The target was a eukaryotic peptidylprolyl isomerase: MGVTVKSQQPGDGSTYPKPGDKVTMHYTGTLENGKKFDSSVDRGQPFAVTIGVGQVIKGWDEGVPQMSLGEKAKLTISGDYAYGDRGYPGLIPPNATLIFDVHLLSVNVRSTRQALNIADSTGKEGCLDCSNG

The starting antibody Fv, numbered sequentially along each chain, was: VH: QVQLVQSGAEVKKPGSSVKVSCKASGYTFSDYHIHWVRQAPGQGLEWMGEIYPGDGTTDYNQRFKGRVTITADESTSTAYMELSSLRSEDTAVYYCARPDEENKFVIGIWGQGTLVTVSS VL: DIVMTQTPLSLSVTPGQPASISCRSSQSIEQRGGHNPFHWYLQKPGQSPQLLIYEVSNRASGVPDRFSGSGSGTDFTLKISRVEAEDVGVYYCMQRLQWPFTFGQGTKLEIK

All structures and binding outcomes described here were computed rather than measured.

The first step combined VL H35D and R96E. Both original residues lay against target Tyr88, and the arginine also hydrogen-bonded to the backbone of target Pro89. Computed binding fell sharply, leaving the starting design as the incumbent. The variant could not be placed reliably, perhaps because two carboxylates suited this aromatic, proline-containing loop poorly.

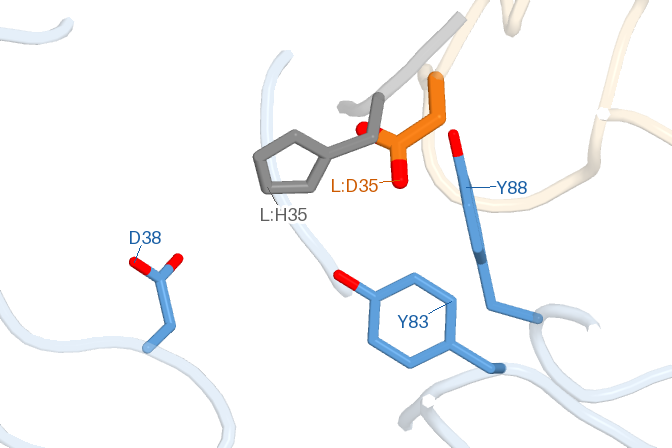
VL H35D near target Asp38, Tyr83 and Tyr88, with the old side chain gray, the new one orange and the target blue. In every panel, a dashed line is a polar contact in that particular model; the text follows the consensus of the predictions, so the two can differ.

Next came VH H33S and D100P. The histidine hydrogen-bonded to the backbone of target Gly90, while the aspartate had no consistent contact. A large predicted loss ruled the pair out, and no dependable binding mode emerged. Serine may have been too short for the bond, or proline may have distorted CDR-H3.

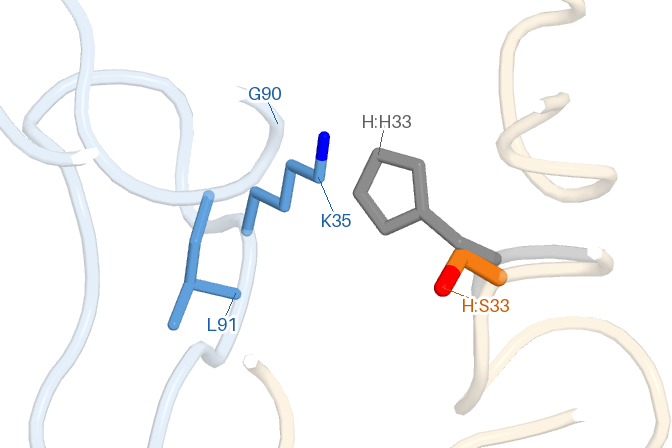
VH H33S beside target Lys35, Gly90 and Leu91.

VL R96F alone replaced the arginine that engaged target Tyr88 and Pro89. It was expected to hurt greatly and was dropped. The resulting complex was uncertain, but a phenyl ring offers neither positive charge nor a hydrogen-bond donor, and either might have mattered.

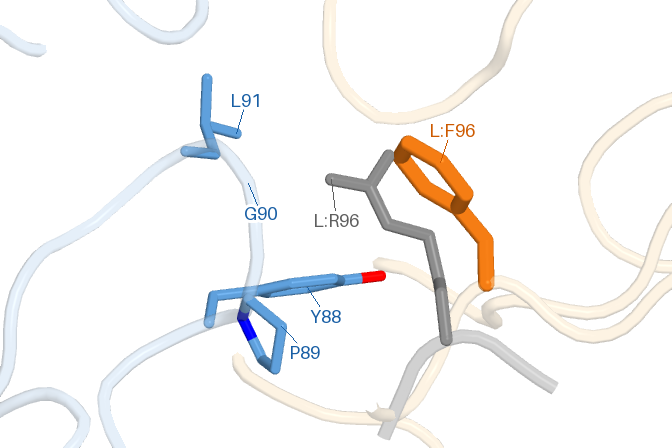
VL R96F with target Tyr88 through Leu91.

VH H33N changed only the histidine bonded to target Gly90. Computed binding went up, and this variant became the incumbent. Asparagine preserved the backbone hydrogen bond, although VL Trp99 lost its contact with the same glycine. The compact amide plausibly fitted this loop more comfortably than a ring.

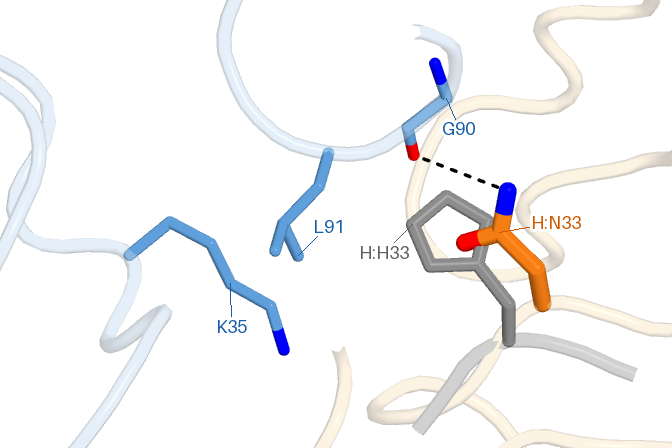
VH H33N beside target Lys35, Gly90 and Leu91.

The fifth step paired VH F105M with VL R96W. The phenylalanine nestled among target Asp38, Tyr83, Tyr88, Leu91 and Ile92, while the arginine held target Tyr88 and Pro89. The predicted loss was large, and the incumbent stood. No trustworthy placement was found. Flexible methionine may have filled the ring's space poorly, but the substitutions could not be separated.

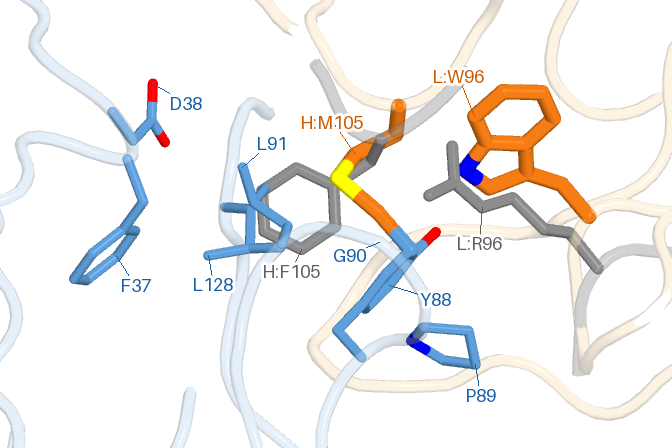
VH F105M and VL R96W near target Phe37, Asp38, Tyr88, Pro89 and Leu91.

VH D31Y and VL L97Q altered an aspartate without a stable partner and a leucine resting against target Arg86. Computed binding dropped steeply, so neither was kept. With the variant's orientation unresolved, contacts could not explain why.

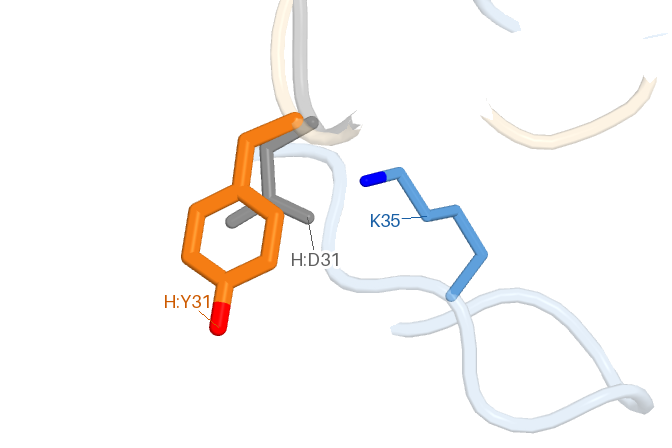
VH D31Y near target Lys35.

VL G33L and G34P replaced adjacent CDR-L1 glycines. The first hydrogen-bonded through its backbone to target Tyr83, and the second grazed target Gln55. The pair brought a large predicted gain and joined the incumbent. VL Leu33 packed against target Gln55, their backbones hydrogen-bonded, and VL Pro34 met target Phe47. VL Arg32 gained bonds to the backbones of target Gly54 and Val56, also packing against the latter, while VH Phe105 lost target Tyr83. Added nonpolar surface and a stiffer loop probably seated CDR-L1 better, though neither substitution was tested alone.

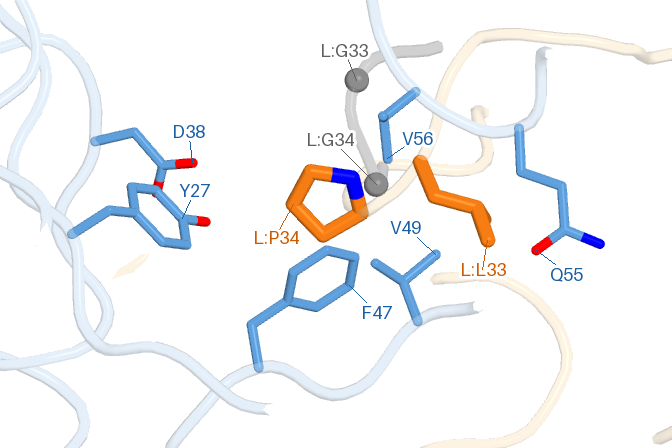
VL G33L and G34P near target Phe47, Val49, Gln55 and Val56.

VL W99R exchanged the CDR-L3 tryptophan covering target Pro89 and Gly90. A large predicted loss excluded it. Arginine retained only the proline contact, suggesting that the broad indole covered this turn better. Despite new contacts elsewhere, VL Gln31 parted from target Tyr83 and Tyr88, and VL Arg32 lost its bond to target Gly54.

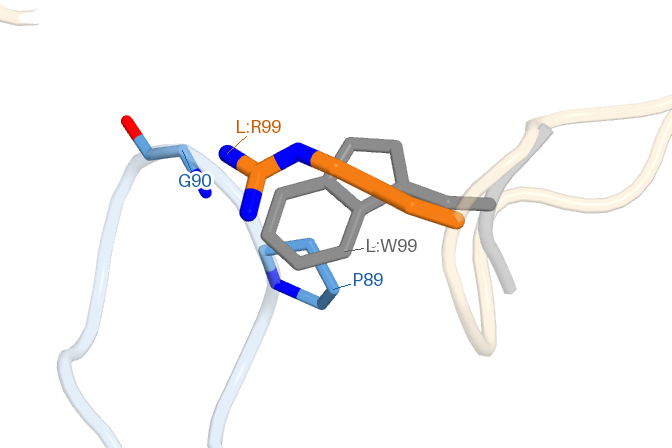
VL W99R beside target Pro89 and Gly90.

VL F101W enlarged another ring touching target Pro89. Computed binding went down substantially, and phenylalanine stayed. Tryptophan still reached the proline, and VH Phe105 and VL Pro37 gained interactions with target Tyr88, but the same CDR-L1 contacts disappeared as in the preceding step. The extra bulk may have shifted the neighboring loops.

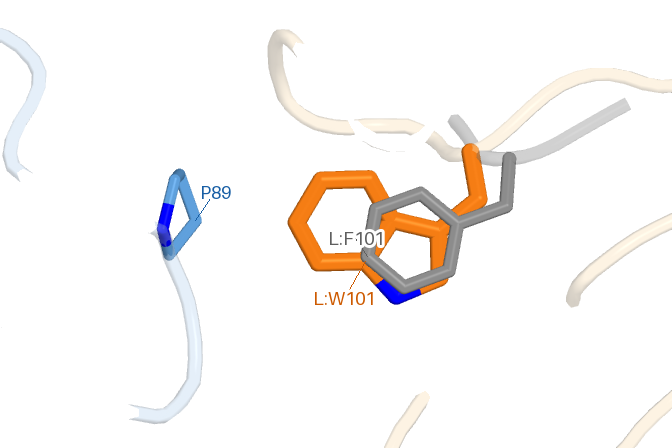
VL F101W beside target Pro89.

The tenth step combined VH E102W, at a glutamate lying against target Arg43, with VL R96W, at the arginine engaging target Tyr88 and Pro89. Together they were expected to hurt badly and were discarded. Yet VH Trp102 touched target Asp42 and Arg43, bonding to the latter through its backbone, and VL Trp96 reproduced the arginine's packing and hydrogen bond. The contacts left this loss unexplained.

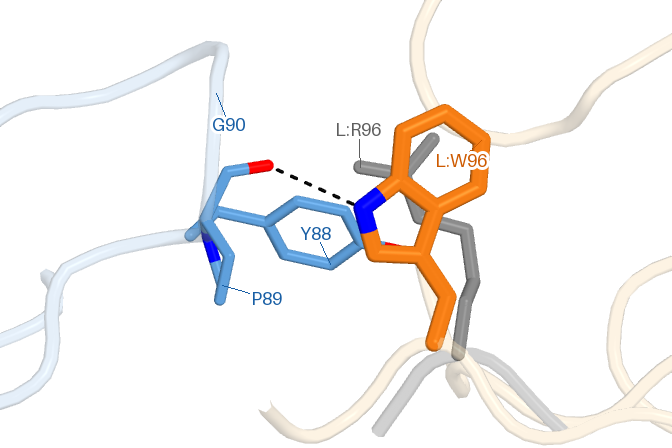
VL R96W with target Tyr88, Pro89 and Gly90.

VL Q31R replaced a glutamine resting on target Tyr83 and Tyr88. Computed binding went down, and the incumbent remained. The arginine kept target Tyr88 and bonded to the backbone of target Gly87, but it left Tyr83 and approached target Arg86. Repulsion between the positive charges probably helped outweigh the new bond.

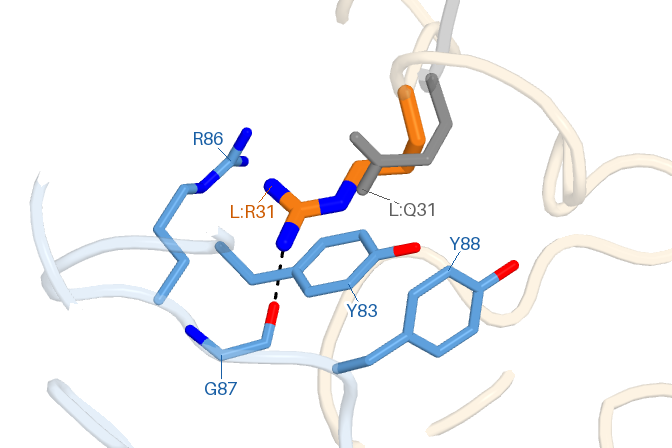
VL Q31R among target Tyr83, Arg86, Gly87 and Tyr88.

VH K104L and VL R32Y followed. The lysine bonded to the backbone of target Lys36 and touched target Leu91; the arginine bonded to the backbones of target Gly54 and Val56 and packed against target Val56 and Ile57. The result was a predicted gain, and both entered the incumbent. VH Leu104 now lay against target Phe37 and Leu91, and VL Tyr32 against target Val56, Ile57 and Tyr83. Burying nonpolar surface apparently repaid the lost hydrogen bonds, although each substitution's share was unknown.

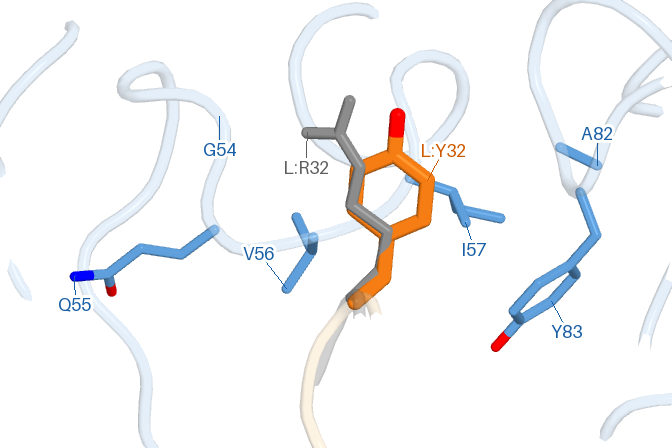
VL R32Y near target Gly54, Val56, Ile57 and Tyr83.

VL Q31R and Y32R changed the glutamine on target Tyr83 and Tyr88 and the tyrosine on target Val56, Ile57 and Tyr83. Computed binding fell far below the incumbent's, and both were rejected. VL Arg31 found no lasting partner, while VL Arg32 bonded to the backbone of target Gly87, close to target Arg86. VH Glu102 also lost its backbone bond to target Arg43. Lost packing and like-charge repulsion were plausible causes.

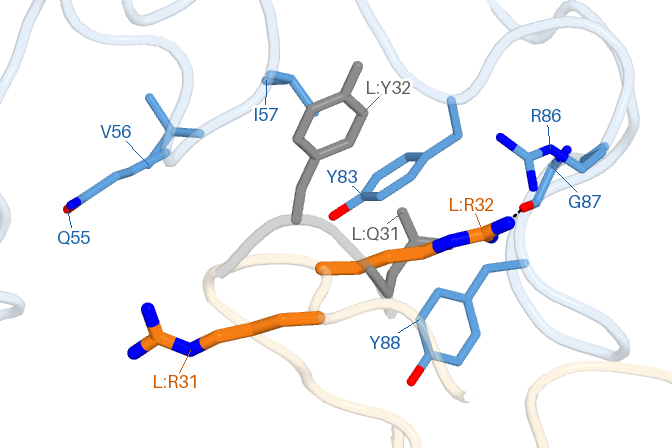
VL Q31R and Y32R near target Val56, Ile57, Tyr83, Arg86 and Tyr88.

VH F105V and VL Y32V replaced two aromatic residues, the first touching target Phe37, Asp38, Tyr88 and Leu91, the second target Val56, Ile57 and Tyr83. The predicted loss was severe, so both rings stayed. VH Val105 reached only target Tyr88 and Leu91, and VL Val32 only target Tyr83. Several neighbors lost contacts too, although VL Leu33 gained target Val56. Valine was probably too small at one or both sites.

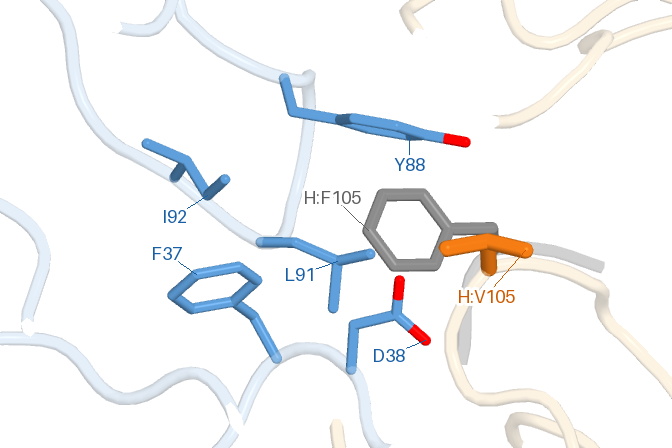
VH F105V among target Phe37, Asp38, Tyr88, Leu91 and Ile92.

VL R96I and Q98V altered the arginine holding target Tyr88 and Pro89 and a glutamine brushing that proline. The pair was expected to hurt considerably and was not adopted. VL Ile96 merely skimmed target Tyr88 and Pro89, without the hydrogen bond, and VL Val98 made only glancing contact with target Arg86 and Pro89. Losing arginine's reach and polar tip probably contributed.

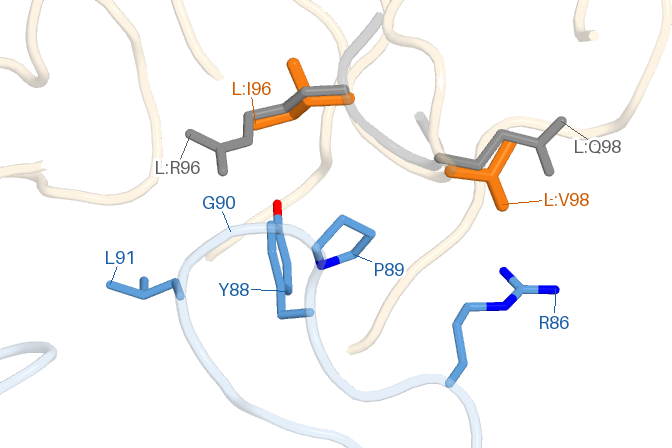
VL R96I and Q98V near target Arg86, Tyr88 and Pro89.

The best design overall came from the twelfth step and carried VH H33N and K104L with VL R32Y, G33L and G34P. Its interface was confidently modelled, and its computed binding far exceeded that of the starting design.

Its sequence was: VH: QVQLVQSGAEVKKPGSSVKVSCKASGYTFSDYNIHWVRQAPGQGLEWMGEIYPGDGTTDYNQRFKGRVTITADESTSTAYMELSSLRSEDTAVYYCARPDEENLFVIGIWGQGTLVTVSS VL: DIVMTQTPLSLSVTPGQPASISCRSSQSIEQYLPHNPFHWYLQKPGQSPQLLIYEVSNRASGVPDRFSGSGSGTDFTLKISRVEAEDVGVYYCMQRLQWPFTFGQGTKLEIK

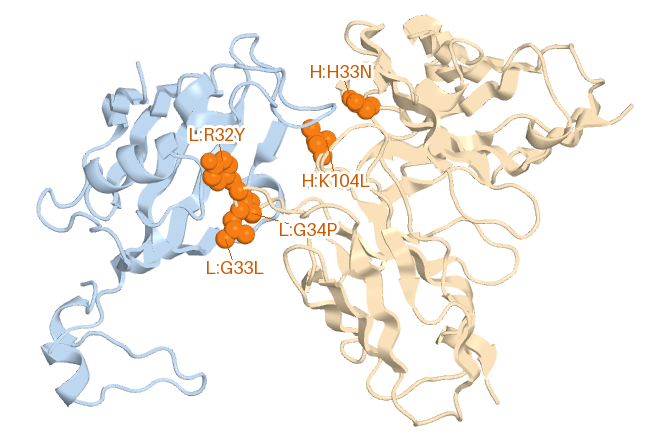
The whole final complex, with the target pale blue, the binder pale orange and side chains differing from the start as orange spheres.

The predictions favored a binder that gripped the target's Tyr88 to Leu91 loop while covering nearby hydrophobic patches. The grip rested on aromatic rings at VH Phe105, VL Trp99 and VL Phe101, a compact hydrogen-bonding amide at VH Asn33, and a long, positively charged donor at VL Arg96. VL His35 bridged target Asp38 and Tyr88. Nonpolar packing was favored at VH Leu104, against target Phe37, and from VL Tyr32 through Pro34, against target Phe47, Val56, Ile57 and Tyr83, although these substitutions were adopted in pairs. Neutral glutamine suited VL position 31.

The predictions argued against positive charge near target Arg86, arginine at VL position 99, a larger ring at VL position 101, and shrinking VH Phe105 and VL Tyr32 together. Every variant lacking VL Arg96 showed a large predicted loss, even the double substitution that preserved its contacts.